Designing an antibody against a nuclear transport factor 2 family protein

The surface our binder covers spans helices, strands and loops, and is rich in lysine and arginine. It belongs to a nuclear transport factor 2 family protein from Methanocorpusculaceae.

Target: MMKPPVQSEEEISKTLLSLLDAYETADIVGIQRYMSRDVDIHVHELNLRGCAAFFKIYHPEKITLSDFSVKTLGDVGWGYGTITRKNSVMHFSTVFKKKRNHEWKMVHLHLSDACL

Starting antibody Fv: VH: EVQLVESGGGLVQPGGSLRLSCAASEINISDGYMRWVRQAPGKGLEWVSDIYGDDSTNYADSVKGRFSISRDNSKNTMYLQMSDLRAEDTAVYYCARDRGGANGLMAVWGQGTTVTVSS VL: DIQMTQSPASLSASVGDRVTISCQASQDIDYDLNWYQHKPGRAPKLLIFDADYLMTGVPSRFSGSGSGTHFTLTISSLQPEDIATYYCLQVDDTPFTFGGGTKVEIK

Here is the predicted structure of the unmutated complex.
């Protein structure tokens, strides 16, 4: 039956943490698993459409998740949070979509600098 | 290294029961999908059952009502309880799961345990 | 249930040949198709996931393509160690279902 929203929010949070771990450890298979083939990623002036474009600029690095808030409706989750990379604090917003096989995948990510 | 080890196979009479175990090491089974897949002699691979992170389960029609998948997170072990066994259940049984624990990717497999149903 | 039809059931080819295996789904499964290699006495090995993403450590002579209902696995230059049975698996919806397998032999 329909899962409670708290359980879906936990599933998305776990997916995001797994994606960040794959990103940090250069686990390309892991990144491809948690990120949609057609993901949209916006970082500063960059507008990356698709995993292929993302992998052209990808470098592994440590990304620490400071917080993450997410809401769900059906097979869609959207949220926002804060990450730290190389002493830079960034805010992000993100959208995940749940596939029929119960996998969540990131379909949208927007990163912007935090004014500190 | 991540490993899955199946056990509990053996020779059993039709109508009998067996419980298969799949012990995991260096990966936590509570966080993802776990699966049983079998191969009968001379046949292809056949999916048997899944258990998800929320303990929801699915079964192939050929085993529905006779097989029960479960897991014990404290022992990091998945089980397949097989009842009312039939000759067509004779197979090598594999457990499989995703390396990261979150999807349908069966990247990690055990070496299999053999079940023979014979009178 | 999503039925997966795999062809051919078997094939025989020479070392160095290009080999193509097909898999057809009974409904649109997007890119949710994996390819497995299974050698007798060993566990199945995942080669390709999401139709065309190659697993780490799998030789580059293996490739996948397709989406929707029609998919292919290609071995660009068959090697002796590629003797195996190959299976497609749809992971779009439960129950996940395998194709019937393709046995590849060296002639």
């Amino acid at each position: 039956m329909m899962k409670p929203p708290v359980q879906s929010e936990e599933e998305i949070s776990k997916t995001l943490l797994s994606l960040l771990d794959a990103y940090e450890t250069a686990d390309i298979v892991g990144i491809q698993r948690y990120m949609s083939r057609d993901v949209d990623i916006h970082v500063h002036e960059l507008n990356l459409r698709g995993c292929a474009a993302f992998f052209k600029i990808y470098h592994p690095e440590k990304i620490t998740l400071s917080d993450f808030s997410v809401k769900t409706l059906g097979d869609v989750g959207w949220g926002y949070g804060t990450i730290t990379r190389k002493n830079s604090v960034m805010h992000f917003s993100t959208v995940f979509k749940k596939k029929r096989n119960h996998e969540w995948k990131m379909v949208h990510l927007h990163l912007s600098d935090a004014c500190l | 290294e991540v490993q899955l080890v199946e056990s509990g196979g053996g020779l059993v009479q039709p109508g009998g029961s067996l419980r298969l175990s799949c012990a995991a090491s260096e990966i936590n089974i509570s966080d993802g999908y776990m699966r049983w897949v079998r191969q009968a002699p001379g046949k292809g691979l056949e999916w048997v059952s899944d258990i998800y992170g929320d303990d929801s389960t699915n079964y192939a029609d050929s085993v529905k009502g006779r097989f029960s998948i479960s897991r014990d997170n404290s022992k990091n072990t998945m089980y397949l309880q097989m009842s009312d066994l039939r000759a067509e259940d004779t197979a090598v049984y594999y457990c499989a799961r995703d390396r990261g624990g979150a999807n349908g990717l069966m990247a990690v497999w055990g070496q299999g345990t053999t079940v023979t149903v014979s009178s | 249930d999503i039925q997966m039809t795999q062809s051919p059931a078997s094939l025989s080819a020479s070392v160095g040949d290009r080999v193509t295996i097909s898999c057809q789904a009974s409904q649109d499964i997007d890119y949710d198709l994996n390819w497995y290699q299974h050698k007798p006495g060993r566990a199945p090995k995942l080669l390709i996931f999401d139709a065309d993403y190659l697993m780490t450590g799998v030789p580059s002579r293996f490739s996948g393509s397709g989406s929707g209902t029609h998919f292919t696995l290609t071995i660009s230059s068959l090697q002796p160690e590629d003797i195996a049975t190959y299976y497609c698996l749809q992971v779009d919806d439960t129950p996940f279902t395998f194709g019937g397998g393709t046995k590849v032999e060296i002639k």

Every structure and binding effect here is predicted by computation, not measured. Antibody residues are marked heavy or light and numbered sequentially along each chain. Each variant is compared with the parent, the best design so far.

1. Light D52 forms a salt bridge with target R37, and light F96 rests against target N101. Should we expect D52W/F96N to leave binding intact, or change it? The prediction is a large change for the worse, with no reliable binding arrangement. Losing the charge pair or the aromatic contact could be responsible; we cannot separate them.

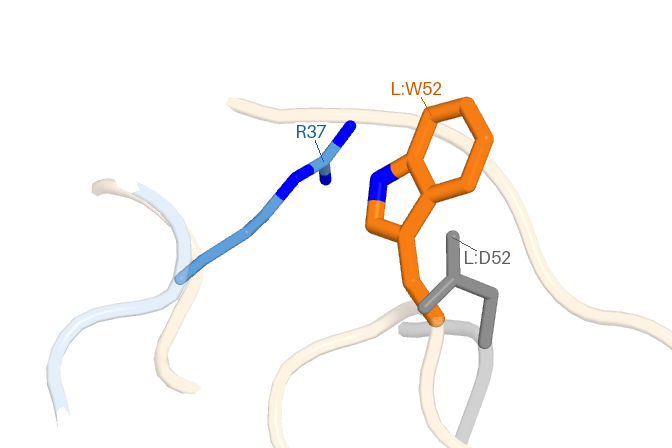
Light D52W beside target R37, with old side chains gray, new ones orange and target residues blue in all close-ups. The close-ups each come from a single predicted structure, whose polar contacts are dashed; the discussion ignores those that don't recur across predictions.

2. Heavy G101, in CDR-H3, has no lasting contact with the target. Would G101P be worth keeping? Yes, predicted binding improves greatly, and this becomes the parent. The proline packs against target K14 and Y34, probably adding contact surface while stiffening the loop.

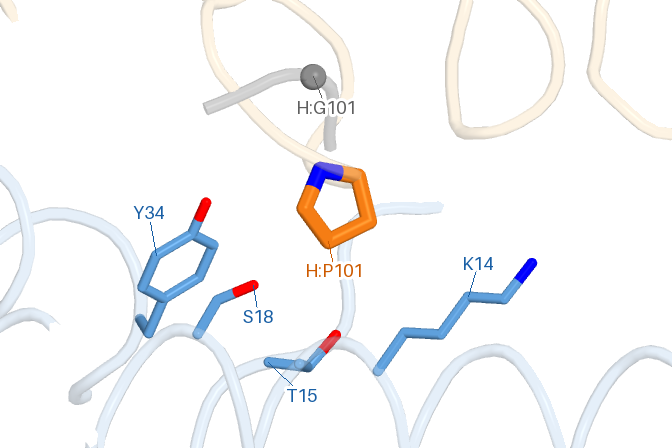
Heavy G101P with target K14, T15, S18 and Y34.

3. Light D92, in CDR-L3, pairs with target R100 and makes a backbone hydrogen bond to target N101. Is D92E a help, a hindrance, or neither? A hindrance, in the prediction. Glutamate retains both interactions, so the contacts do not explain the decline.

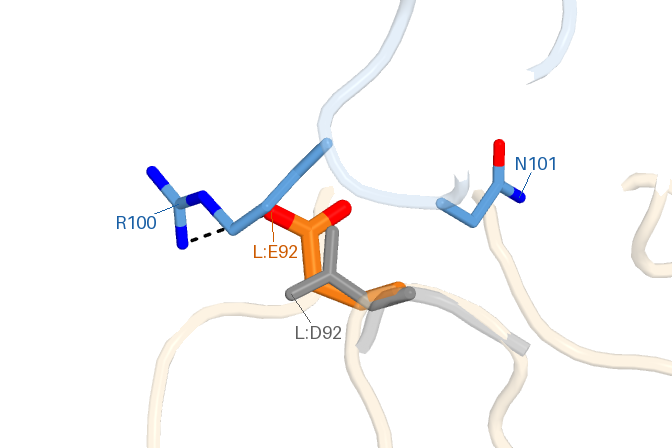
Light D92E with target R100 and N101.

4. Heavy D54 grazes target Q7, while framework residue light F49 lies against target V29, Q32 and R33. Does heavy D54K/light F49Q change binding? Yes, it is predicted to weaken. The lysine finds no steady partner, and the glutamine keeps only R33. Heavy Y52 gains contact with target E11, but heavy D98 loses its salt bridge to R33. Removing the aromatic ring may be the cost.

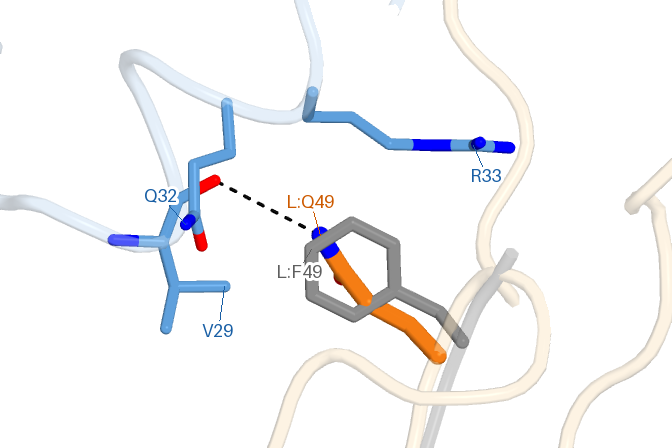
Light F49Q with target V29, Q32 and R33.

5. Is heavy D54K alone, replacing that marginal contact with target Q7, worth adopting? Not especially; predicted binding barely changes, and the parent stays. Again the lysine has no steady partner and the heavy D98 bridge disappears. That points to light F49Q as the likely liability in the previous variant.

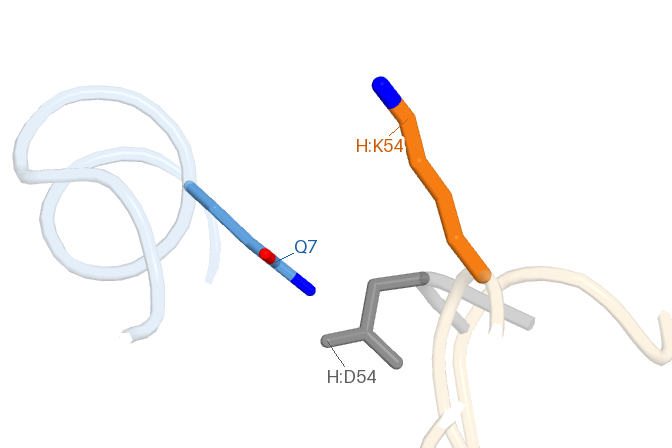
Heavy D54K with target Q7.

6. Light V91 and D92 both hydrogen-bond through the backbone to target N101, and D92 pairs with target R100. What is your verdict on V91T/D92E? Neither help nor hindrance, as modelled, so we keep the parent. Threonine retains its bond; glutamate keeps the salt bridge but loses its backbone bond. Since D92E alone does worse, V91T may compensate.

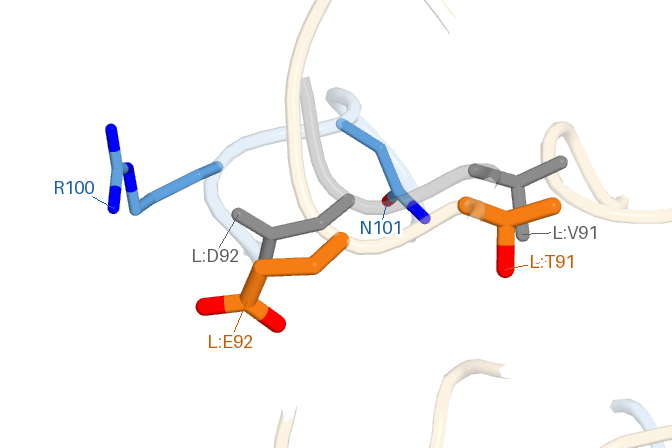
Light V91T/D92E with target R100 and N101.

7. Heavy N103 hydrogen-bonds to the backbone of target N101 and packs against target E103; light L54 skims target V29. Will heavy N103E/light L54M leave binding intact? No, it is computed to be far worse. Methionine still skims V29, while the glutamate loses the hydrogen bond and only brushes target R33 and E103. An acid beside another acid is a plausible cause, though neither mutation is tested alone.

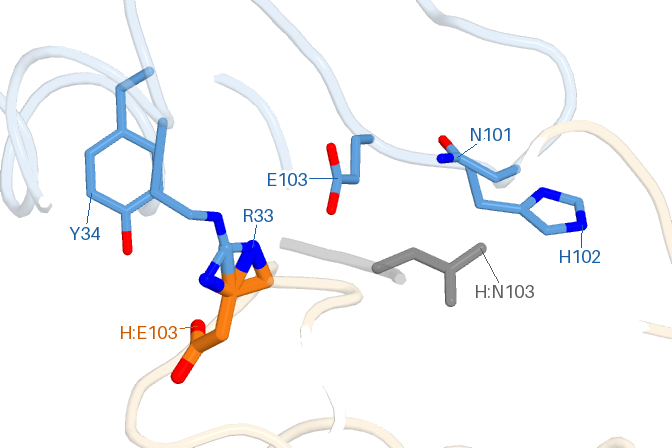
Heavy N103E with target R33, Y34, N101, H102 and E103.

8. Light D50 pairs with target K105 and has a backbone hydrogen bond to target R37; light F96 touches target N101. Would you adopt D50F/F96R? Predicted binding argues against it, falling steeply. The antibody shifts: phenylalanine packs against target Q32, R37 and C51 but cannot pair with K105, and arginine lands near the like-charged target R33. Light D92 gains contacts, yet heavy D31 and D98 lose their salt bridges and heavy P101 leaves target Y34. Both mutations plausibly suit this positive surface poorly.

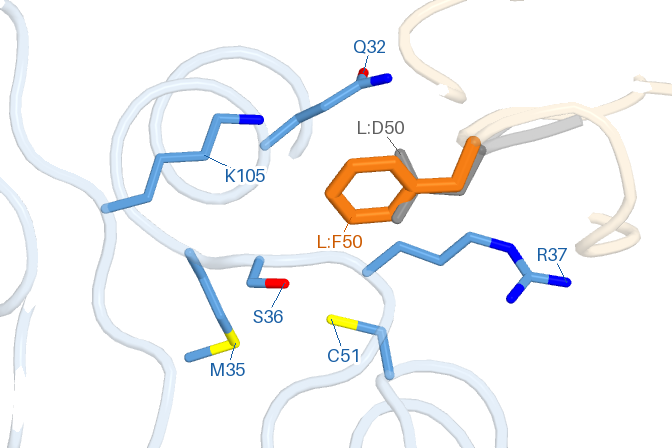
Light D50F with target Q32, M35, S36, R37, C51 and K105, the old binder overlaid on the new pose.

9. Heavy D98, in CDR-H3, forms a salt bridge with target R33. Does D98Q help, hinder, or do neither? It hinders severely in the prediction, leaving no trustworthy pose. The bridge vanishes harmlessly in variant 5, so its loss is an incomplete explanation; aspartate may also support the loop's shape.

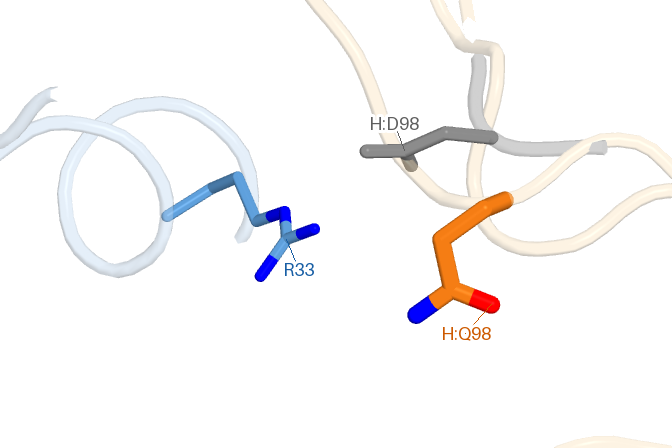
Heavy D98Q, overlaid on the parent's pose, with target R33.

10. Light V91 has its backbone bond to target N101, and light D93 leans on target R100. Should V91T/D93W change binding? It does, for the better in the prediction, and both mutations enter the parent. The backbone bond persists, and tryptophan now packs against R100. A broad aromatic ring suits arginine's flat, charged end, but we cannot credit either mutation alone.

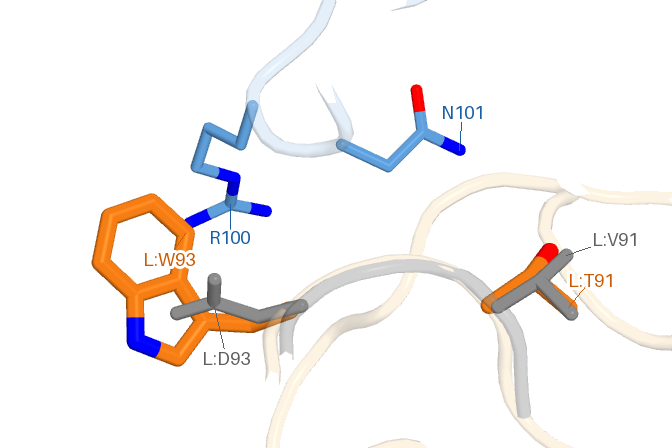
Light V91T/D93W with target R100 and N101.

11. Light Y53, in CDR-L2, packs against target Q32 and R37. Is Y53I worth keeping? No, predicted binding declines sharply. Isoleucine holds only Q32; heavy Y52 also loses a hydrogen bond to target E11, and light M55 leaves target V29. The shorter, branched side chain probably cannot replace the ring against R37.

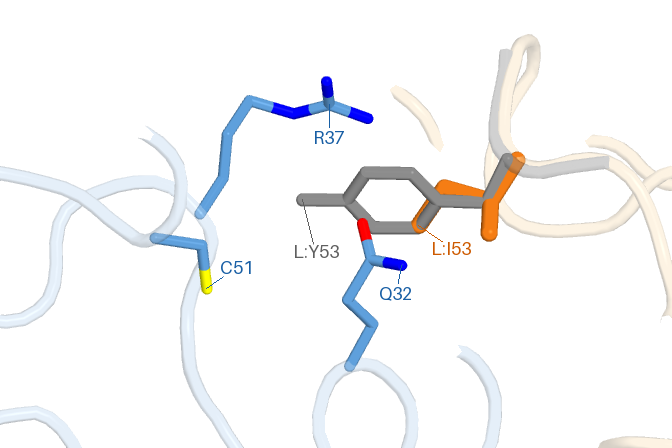
Light Y53I with target Q32, R37 and C51.

12. How would you judge light Y53W, putting a larger ring where tyrosine meets target Q32 and R37? A major hindrance, by prediction. Tryptophan keeps Q32 and reaches target F55, but gives up R37. Both replacements lose that arginine, suggesting that tyrosine's particular fit matters more than aromatic character alone.

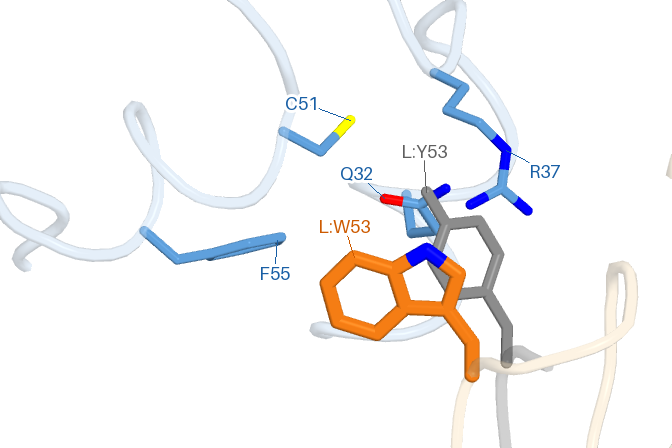
Light Y53W with target Q32, R37, C51 and F55.

13. In this parent, heavy D98 has no stable target contact, while light D32, in CDR-L1, pairs with target K99. Do you expect binding to survive heavy D98Y/light D32Y? It is predicted to be far worse, with no dependable pose. Losing the K99 bridge could matter, as could disturbing CDR-H3, as we suspect for D98Q.

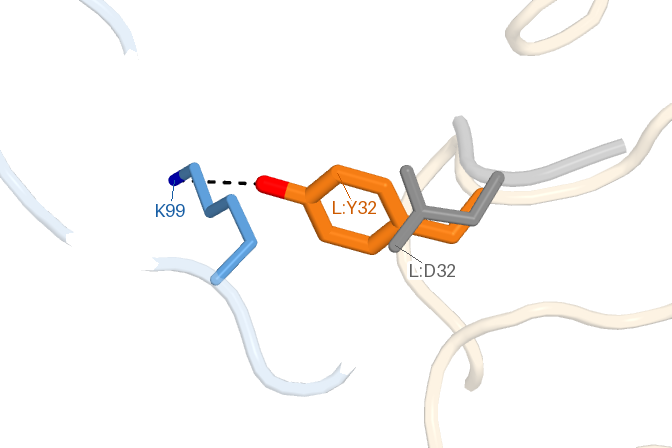
Light D32Y with target K99.

14. Heavy A102, next to the proline, makes only glancing contact with target E103. Would A102G be worth adopting? Yes, modelled binding improves, giving a new parent. Glycine merely brushes target R33 and E103, but heavy N103 gains a hydrogen bond to the backbone of target N101, and heavy L105 packs against target V29. Glycine's flexibility may let the loop settle, although heavy D98 now lies near the like-charged E103.

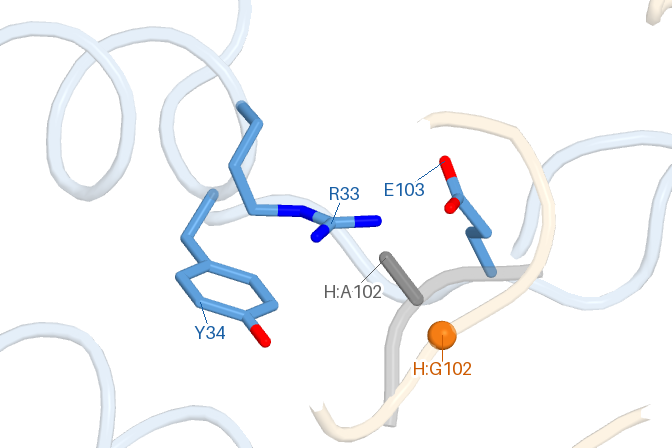
Heavy A102G with target R33, Y34 and E103.

15. Light D50 engages target K105 by charge and target R37 through the backbone. Help, hindrance or neither for D50E? Neither, really, in the prediction, and the parent stands. Glutamate keeps both contacts and adds a bridge to target K99, but approaches target E103. Attraction and repulsion may cancel.

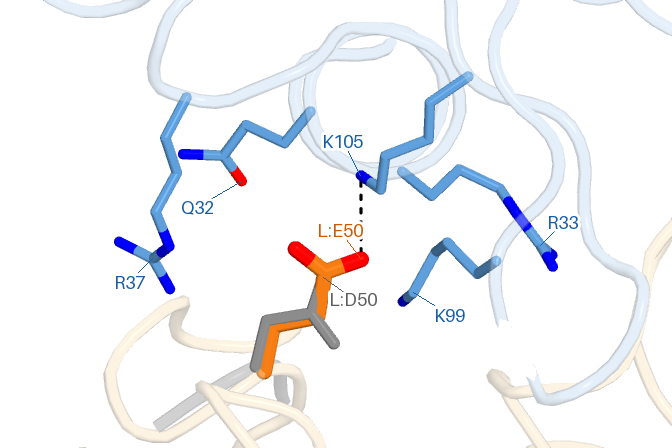
Light D50E with target Q32, R33, R37, K99 and K105.

16. Light F49 sits against target V29, Q32 and R33. Does F49Y leave binding intact, or change it? It changes it for the worse, as computed. Tyrosine keeps that packing and adds a hydrogen bond to Q32, while heavy N103 gains contacts with target R33 and Y34. However, heavy Y52 loses its bond to target E11, and heavy D98 moves away from target R33 and E103. Together with F49Q, this suggests a preference for a nonpolar side chain.

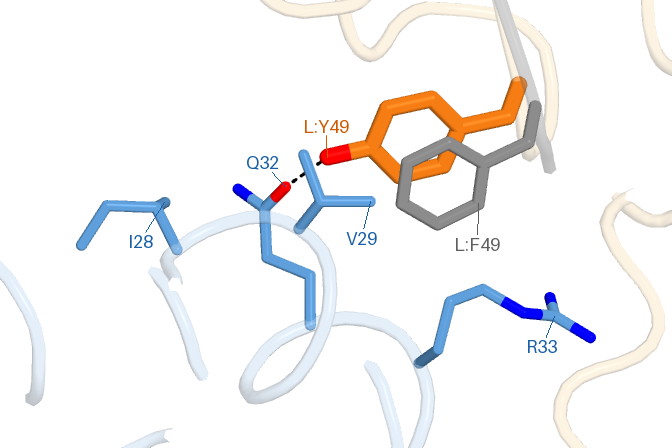
Light F49Y with target I28, V29, Q32 and R33.

The best design is variant 14, carrying heavy G101P/A102G and light V91T/D93W. It has a confidently modelled interface and is predicted to bind far better than the start.

Final antibody Fv: VH: EVQLVESGGGLVQPGGSLRLSCAASEINISDGYMRWVRQAPGKGLEWVSDIYGDDSTNYADSVKGRFSISRDNSKNTMYLQMSDLRAEDTAVYYCARDRGPGNGLMAVWGQGTTVTVSS VL: DIQMTQSPASLSASVGDRVTISCQASQDIDYDLNWYQHKPGRAPKLLIFDADYLMTGVPSRFSGSGSGTHFTLTISSLQPEDIATYYCLQTDWTPFTFGGGTKVEIK

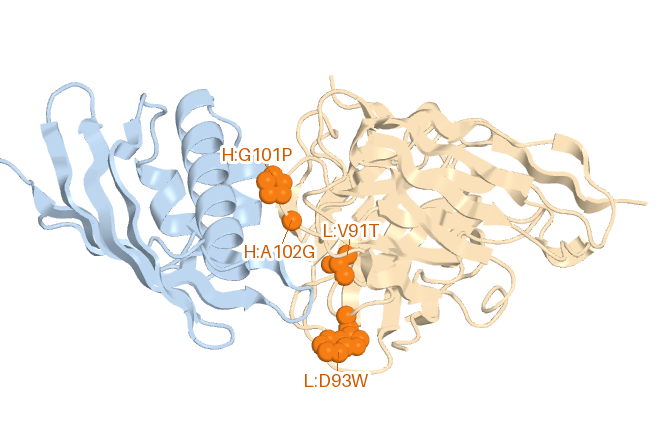
The final complex, with the target pale blue, the binder pale orange and side chains that differ from the start as orange spheres.

What does this target want? The predictions favor acids facing its positive residues: light D32 at target K99, light D50 (or glutamate) at K105, light D52 at R37 and light D92 at R100. They also favor fitted rings: light F49 against target V29, Q32 and R33, light Y53 against Q32 and R37, and light W93, introduced with T91, against R100. In CDR-H3 they favor heavy D98 near target R33, proline at 101 against target K14 and Y34, glycine at 102, and a neutral asparagine at 103 bonding to the backbone of target N101.

They discourage replacing heavy D98 or light Y53, adding polarity at light 49, and lengthening light D92 on its own. Less certainly, since the evidence comes from paired mutations, they discourage trading the light chain's salt bridges for aromatic rings, or placing like charges beside target R33 or E103.